# A nanobody against a bacterial ribonuclease P protein

This site on the ribonuclease P protein component of a Planctomycetota bacterium poses a mixed chemical problem. Flexible lysines and arginines surround a patch of aromatic and aliphatic side chains, so a binder has to accommodate positive charge while covering nonpolar surface.

Target sequence: MHEYVADNKLRKEEKLLTRAQFDVVFKGGRSAGNKRLVVHCIENQLGHPRLGLVVSTRFGNAVERNRFKRRIREVFRTHKSDIGSHDVVVLPSKRPESRTSTFDELGESLMKLIQKLASSDVQPT

Starting nanobody: DVQLQESGGGLVQAGGSLRLSCAASGSIYSFAVMGWWRQAPGKEREFVARIVLDDDTYLADSVKGRFTISIDSAENTLALQMNRLKPEDTAVYYCFAIGDGDYWGQGTQVTVSS

Predicted starting complex, target first:
Amino acid sequence: MHEYVADNKLRKEEKLLTRAQFDVVFKGGRSAGNKRLVVHCIENQLGHPRLGLVVSTRFGNAVERNRFKRRIREVFRTHKSDIGSHDVVVLPSKRPESRTSTFDELGESLMKLIQKLASSDVQPT
Amino acid sequence: DVQLQESGGGLVQAGGSLRLSCAASGSIYSFAVMGWWRQAPGKEREFVARIVLDDDTYLADSVKGRFTISIDSAENTLALQMNRLKPEDTAVYYCFAIGDGDYWGQGTQVTVSS
Repeated sequence: MHEYVADNKLRKEEKLLTRAQFDVVFKGGRSAGNKRLVVHCIENQLGHPRLGLVVSTRFGNAVERNRFKRRIREVFRTHKSDIGSHDVVVLPSKRPESRTSTFDELGESLMKLIQKLASSDVQPT
Repeated sequence: DVQLQESGGGLVQAGGSLRLSCAASGSIYSFAVMGWWRQAPGKEREFVARIVLDDDTYLADSVKGRFTISIDSAENTLALQMNRLKPEDTAVYYCFAIGDGDYWGQGTQVTVSS
């Protein structure tokens, strides 16, 4: 297996952009959560990961929502090879930890959930 | 520890309707996602519907137009309205919720006779 050696920038082709793309993940994918994040994940055939973000106005104001998105994009950009060929949708949990956690805690949470969902041993949700 | 309990299953004639409910021991608004999976005898569990709280609902293609998923805030329950039921809808239906962990109910049997 060749590692996807990612440029650390998040390109257009590495984003989920359309309702149809999100629908595929939400209808066919697997999901898991912890006190910081909820993640949905499905294999794709692209040879690289794609990221979608769902952050409702109930999470916070525009500044808070954009801060969350930037931090998740940064973790994603720096871990593309570990994520592999998956479409991943990330949501903040309803717990305060989705806002109060450090960058490192969010990153660890995200990657643990993705690794769990990439494993064939986990029952889909 | 979160507890989910399904109700509303039973035997129904083809073309009929059933409404499933899923009660949670805590507030349903503490979850980010709730939904339904089903498992027919001898088959793998399959996705039916999910609601992403504060966003939208998503249904499997096989039930789109016939099933509706919703939150009943007053009863603190997740509901699945199943209309125009077919024998192939026969299964155990499981409620699930995703919050600070993944939670499943014990399931409720739905049997659709021809």

Residues are numbered sequentially along each chain, without an antibody numbering scheme. All structures and outcomes here are a structural model's predictions, plausible but not verified by measurement. Each mutant is made from the best design so far and compared with it.

## CDR2 and its neighbours

The first mutant is Arg50Tyr, in CDR2. Arg50 lies against the target's Phe26 and hydrogen bonds to His40 and to the backbone of Phe26 and Thr125. Predicted affinity is far lower, and the model cannot place the mutant reliably. A rigid phenol probably cannot replace a guanidinium group that donates hydrogen bonds in several directions.

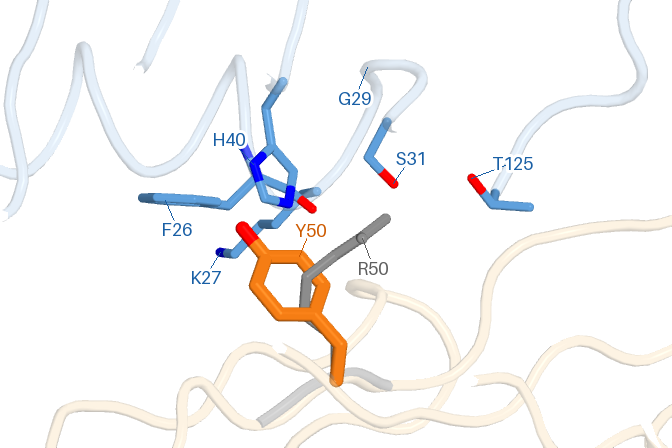
Arg50Tyr, laid onto the earlier pose, near target Phe26, His40 and Thr125, with the old side chain gray, the new one orange and target residues blue. Throughout, dashed lines are the polar contacts of just the one model drawn; a bond that most other predictions lack is treated as absent in the text.

Asp54Pro changes a CDR2 residue that forms salt bridges with the target's Arg58 and Lys94. The mutant underperforms badly in silico and has no dependable pose. Proline removes the charge and constrains the backbone, and either could be responsible.

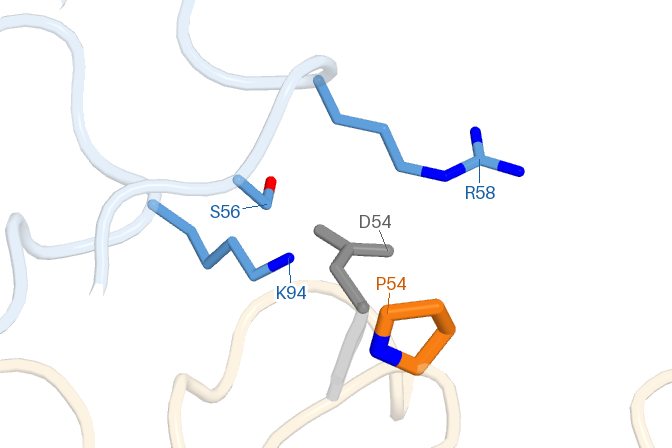
Asp54Pro, laid onto the earlier pose, beside target Ser56, Arg58 and Lys94.

Ala32Leu/Leu53Phe enlarges residues at the margin of contact. The binder's Ala32, in CDR1, only grazes target Val38, Pro92 and Lys94, while its Leu53 brushes Lys94. This pair is much less likely to bind, by the model, which settles on no clear complex. Crowding is plausible, but neither swap can be singled out.

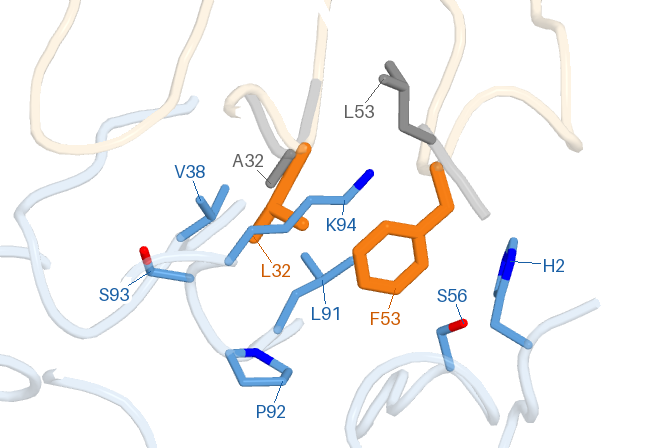
Ala32Leu/Leu53Phe near target Val38, Ser56, Pro92 and Lys94.

Asp54Thr puts a small, neutral side chain in place of the acid that pairs with target Arg58 and Lys94. It is a far poorer predicted binder, again with an uncertain pose. Threonine restricts the backbone less than proline does, so the missing carboxylate now looks like part of the explanation.

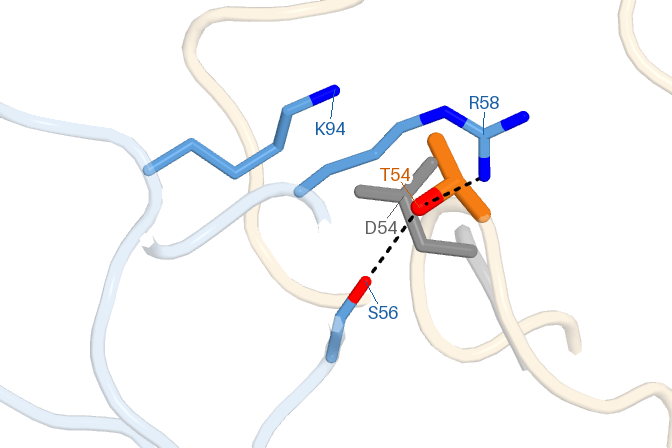
Asp54Thr with target Ser56, Arg58 and Lys94.

Arg50His returns to the arginine linking target Phe26, His40 and Thr125. Predicted affinity drops steeply, and no trustworthy complex emerges. Histidine can hydrogen bond, but it is short and mostly neutral. Together with the tyrosine mutant, this suggests a need for arginine's reach and spread of donors.

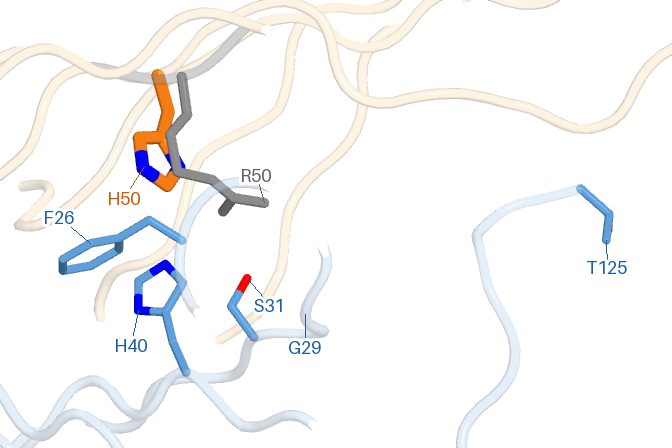
Arg50His near target Phe26, His40 and Thr125.

## CDR3, CDR1 and the target's strands

Asp102Tyr alters CDR3, where Asp102 rests against the target's Ala32, hydrogen bonds to the backbone of Gly33 and forms a salt bridge with Lys116. The mutant is much less likely to bind, by the model, and its placement is unresolved. Tyrosine gives up the charge pairing and may be too bulky beside the strand.

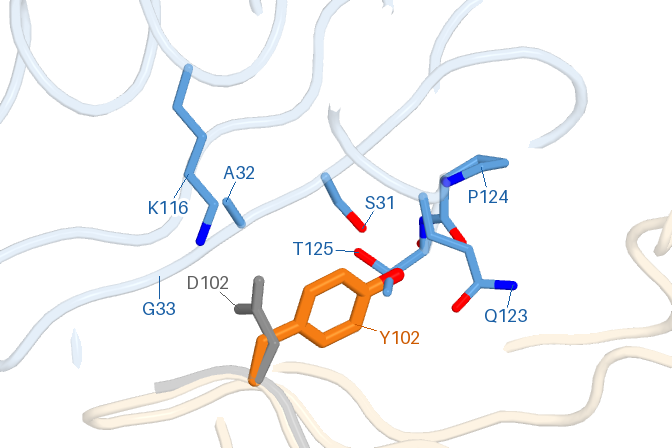
Asp102Tyr, laid onto the earlier pose, near target Ala32, Gly33 and Lys116.

Asp102Glu lengthens the same acid, the partner of target Ala32, Gly33 and Lys116, by a methylene. It strongly outperforms in silico and becomes the best design so far. Glu102 makes the same contacts as aspartate, so they alone do not explain the gain. The extra length may let the carboxylate reach the backbone and the lysine with less strain.

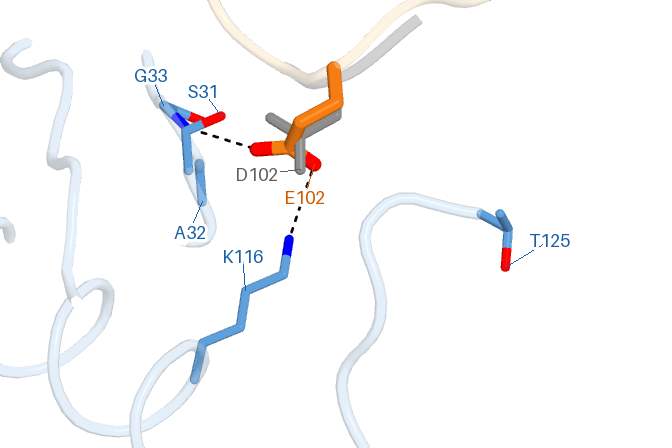
Asp102Glu with target Ala32, Gly33 and Lys116.

Ser30Gly/Ala32Gln changes CDR1, where Ser30 skims the target's Lys94 and the binder's Ala32 lightly meets Val38, Pro92 and Lys94. Predicted affinity is much lower. Gly30 stays marginal, while Gln32 presses against target Val38, Ser93 and Lys94 and hydrogen bonds to the backbone of Pro92. Elsewhere, the binder's Arg50 loses its hydrogen bond to target His40. The larger residue may gain local contact by displacing the rest of the interface, though the swaps are not separated.

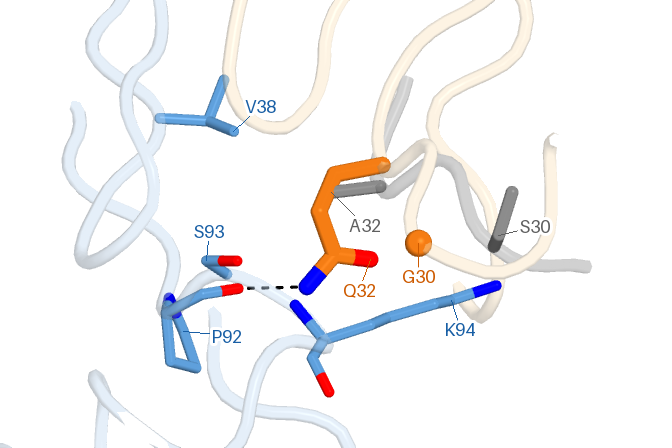
Ala32Gln/Ser30Gly near target Val38, Pro92, Ser93 and Lys94.

In CDR3, Ile98Val/Gly99Phe trims one residue and enlarges the next. Ile98 sits against target Ser31 and Val38, and Gly99 only just reaches Gly33, Asn34 and Val38. The result is a much poorer predicted binder. Val98 touches target Ser31 and Ala32 but no longer Val38, and Phe99 makes backbone hydrogen bonds with Gly33 and Asn34. The binder's Thr57 and Tyr58 also lose hold of target Arg19, which suggests a shifted fit that either swap could cause.

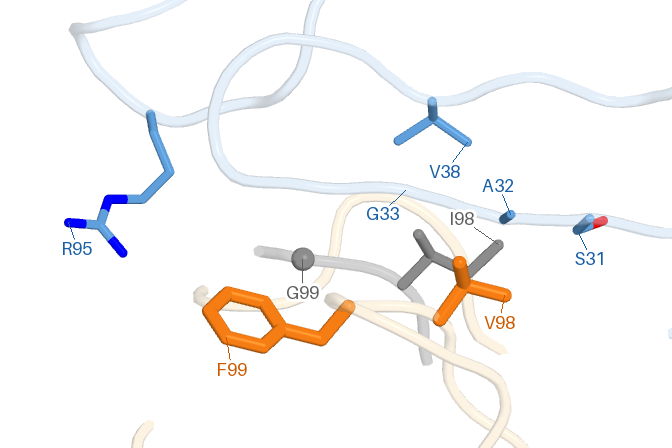
Ile98Val/Gly99Phe near target Ser31, Ala32, Gly33 and Val38.

Ile98Leu keeps the size of the side chain covering target Ser31 and Val38 but moves its branch point. The mutant underperforms by a wide margin in silico, with no reliable pose. Since the residues are isomers, shape probably matters here beyond hydrophobicity.

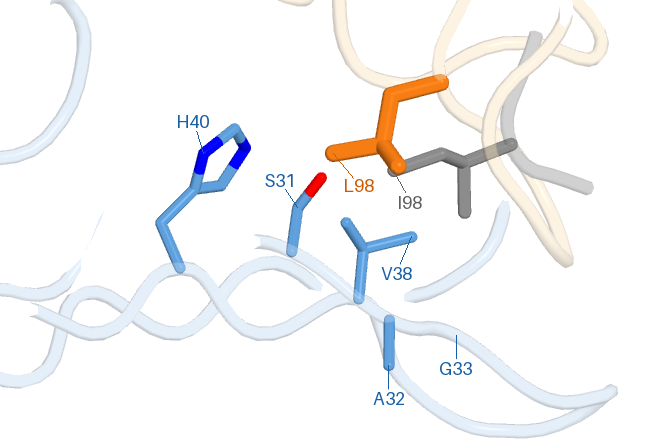
Ile98Leu near target Ser31, Val38 and His40.

Ser30Gly/Glu102Asp removes the serine at the fringe of target Lys94 and shortens the acid that meets Ala32, Gly33 and Lys116. Predicted affinity falls sharply. Gly30 and Asp102 keep the same partners as before. The binder's Arg50 gains a hydrogen bond to target Ser31, while its Thr57 and Tyr58 let go of Arg19. The loss agrees with the earlier single swap favoring glutamate at 102, although a contribution from glycine is not excluded.

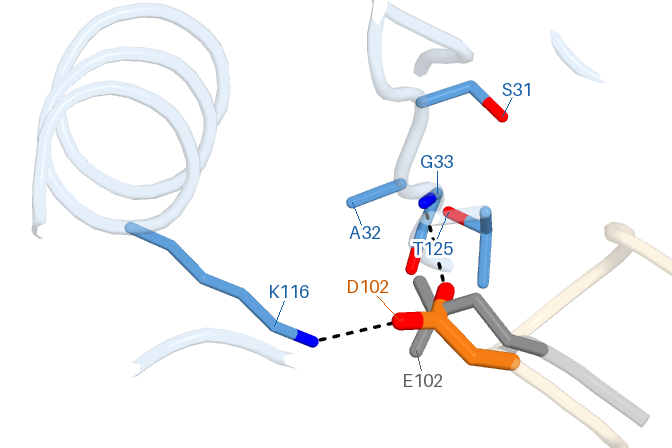
Glu102Asp with target Ala32, Gly33 and Lys116.

Val33Ala shrinks a CDR1 residue that leans on the target's His40. This mutant is far less likely to bind, by the model, and cannot be positioned with confidence. Losing valine's methyl groups probably leaves a gap beside a histidine that the binder's Arg50 also engages.

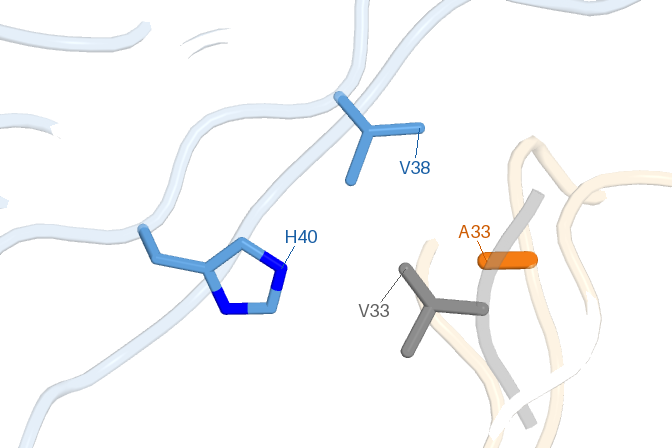
Val33Ala beside target Val38 and His40.

## The acidic stretch of CDR2

Asp54Glu extends the acid that, in the best design so far, forms a salt bridge with target Lys94. It is a much poorer predicted binder. Yet Glu54 pairs with Arg58 as well as Lys94, so the contacts do not account for the loss. Charge alone appears insufficient, and aspartate's short side chain may suit the loop's geometry.

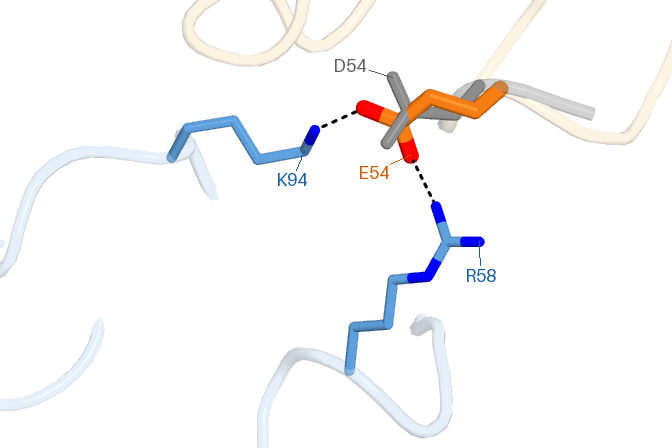
Asp54Glu with target Arg58 and Lys94.

Asp56Tyr replaces a residue that paired with target Arg19 in the starting design but has no persistent partner in the best design so far. Predicted affinity is higher, and the swap is carried forward. Tyr56 lies against the target's Val54. The binder's Val52 also gains contact with target Leu91, and Glu102 with Thr125. An aromatic ring covering nonpolar surface probably contributes more than an unpaired acid.

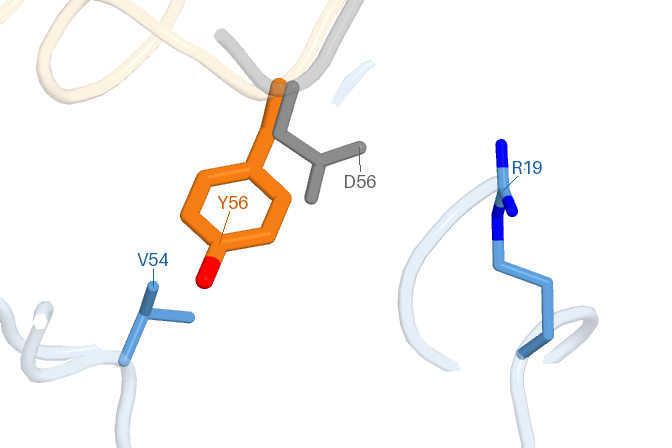
Asp56Tyr with target Arg19 and Val54.

## CDR3 and CDR2 across the site

Phe96Thr/Glu102Lys changes both ends of CDR3. Phe96 contacts the target's Thr125, and Glu102 engages Ala32, Gly33, Lys116 and Thr125. The mutant underperforms heavily in silico. Thr96 has no lasting contact, and Lys102 hydrogen bonds to target Ser31 and the Thr125 backbone, leaving Gly33 and Lys116.

Elsewhere, binder Leu59 gains a backbone hydrogen bond to target Lys27, and Asp100 trades contact with Lys35 for a salt bridge with Arg95. Binder Arg50 loses its hydrogen bond to His40. Charge reversal near Lys116 and the lost aromatic packing could each be costly.

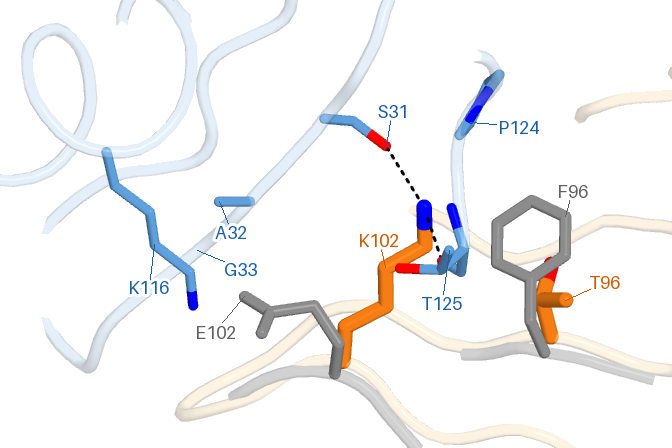
Glu102Lys/Phe96Thr near target Gly33, Lys116 and Thr125.

Ile98Thr keeps the beta branch of the residue over target Ser31 and Val38 but makes it smaller and polar. Predicted affinity is far lower, and the pose is indeterminate. A hydroxyl is probably a poor match for the surface of Val38, and branching alone does not seem to suffice.

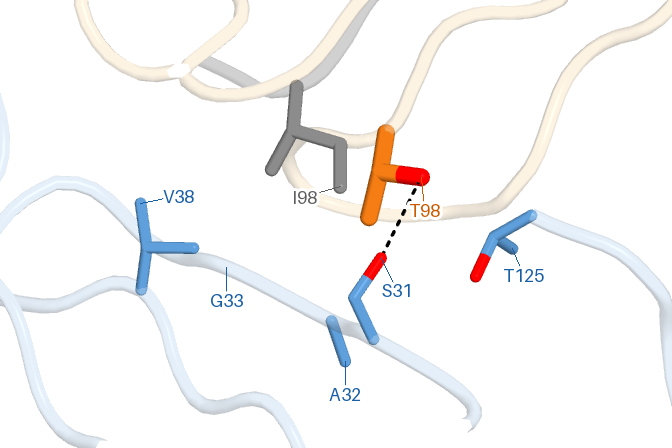
Ile98Thr near target Ser31, Ala32 and Val38.

Ser30Gly/Asp55Glu combines a CDR1 swap with one in CDR2. Ser30 has only glancing contact with target Lys94, while Asp55 forms a salt bridge with Arg58. This mutant is more likely to bind, by the model, and becomes the best design so far with both swaps.

Gly30 remains peripheral, and Glu55 gives up the salt bridge, merely brushing target Ser56. The gains appear in CDR3, where Gly99 and Gly101 form backbone hydrogen bonds with target Asn34 and Gly33 respectively, and Asp100 settles against Asn34. The binder may seat better along this edge, but neither swap can take the credit alone.

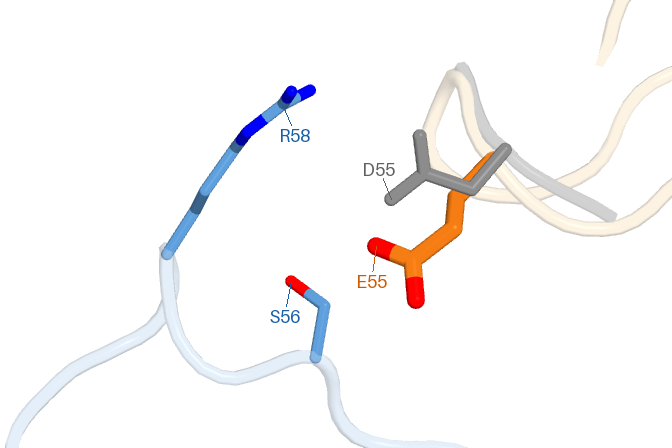
Asp55Glu with target Ser56 and Arg58.

Ile98Phe puts a ring where isoleucine now nestles among target Ser31, Ala32, Val38 and Thr125. It is a far poorer predicted binder, for which the model finds no convincing arrangement. With smaller, polar and isomeric replacements also disfavored, this space appears closely matched to isoleucine.

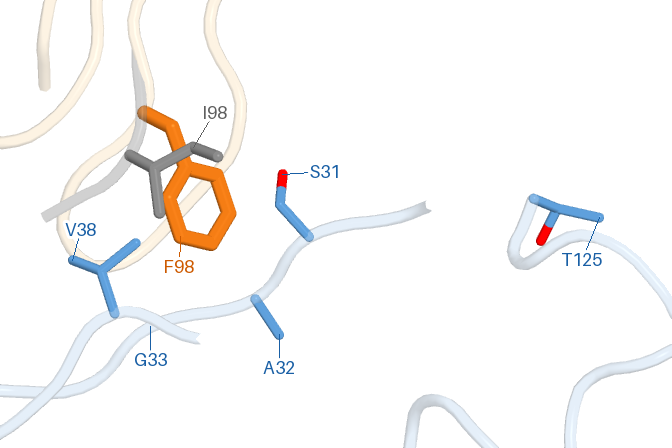
Ile98Phe among target Ser31, Ala32, Val38 and Thr125.

Asp54Ser removes the carboxylate that again bridges target Arg58 and Lys94. The mutant is much less likely to bind, by the model. Ser54 hardly reaches Lys94, and other contacts go too: binder Phe31 loses its backbone hydrogen bond to Lys94, Leu53 leaves target Ser56, and Ile98 leaves target Ala32. Across all the swaps at 54, both charge and aspartate's geometry appear to matter.

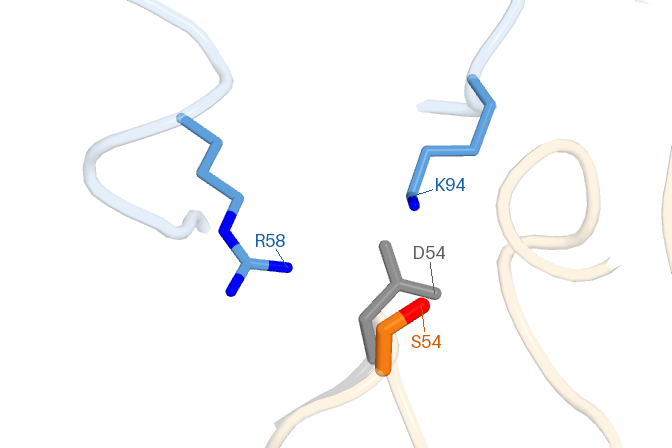
Asp54Ser with target Arg58 and Lys94.

## The resulting complex

The best design overall carries Ser30Gly/Asp55Glu/Asp56Tyr/Asp102Glu. Its predicted affinity is far higher than that of the starting nanobody, and its interface is modelled with confidence.

Final nanobody: DVQLQESGGGLVQAGGSLRLSCAASGSIYGFAVMGWWRQAPGKEREFVARIVLDEYTYLADSVKGRFTISIDSAENTLALQMNRLKPEDTAVYYCFAIGDGEYWGQGTQVTVSS

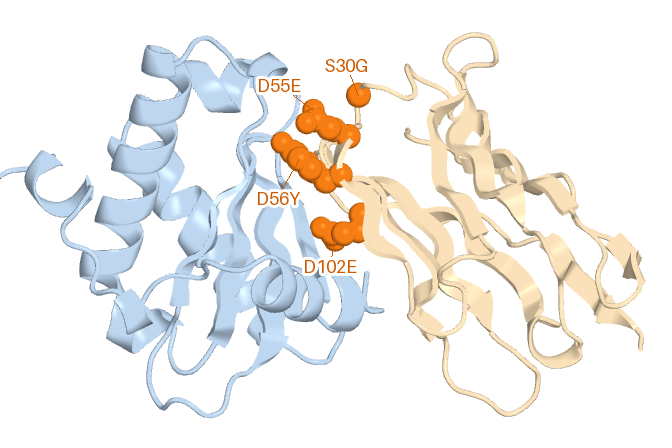
The whole final complex, with the target pale blue, the binder pale orange and side chains that differ from the start as orange spheres.

## What this target wants from a binder

The predictions favor acids of particular lengths facing the target's lysines and arginines. Position 54 suits aspartate, between Arg58 and Lys94, whereas position 102 suits glutamate, reaching Lys116 and the Gly33 backbone. Arginine is preferred at 50, where it ties together target Phe26, His40 and Thr125.

In the nonpolar contacts, the model favors Ile98 over target Val38, Val33 against His40 and Tyr56 against Val54. The binder's Gly99 and Gly101 pair with the target's backbone at Asn34 and Gly33. Binder Val52 and Tyr58 cover target Phe26, Phe47 and Asp61 meet Lys27, and Trp37, Phe96 and Trp104 surround the C-terminal Thr125, though none of these is tested alone.

The predictions argue against replacing Arg50, Asp54 or Ile98, even with close relatives, against shrinking Val33, and against shortening or removing the acid at 102. Larger residues at binder position 32 also look unpromising, although they appear only in paired swaps. Added contacts or salt bridges do not by themselves raise predicted affinity, and the model appears to favor side chains whose length and shape leave the rest of the interface seated.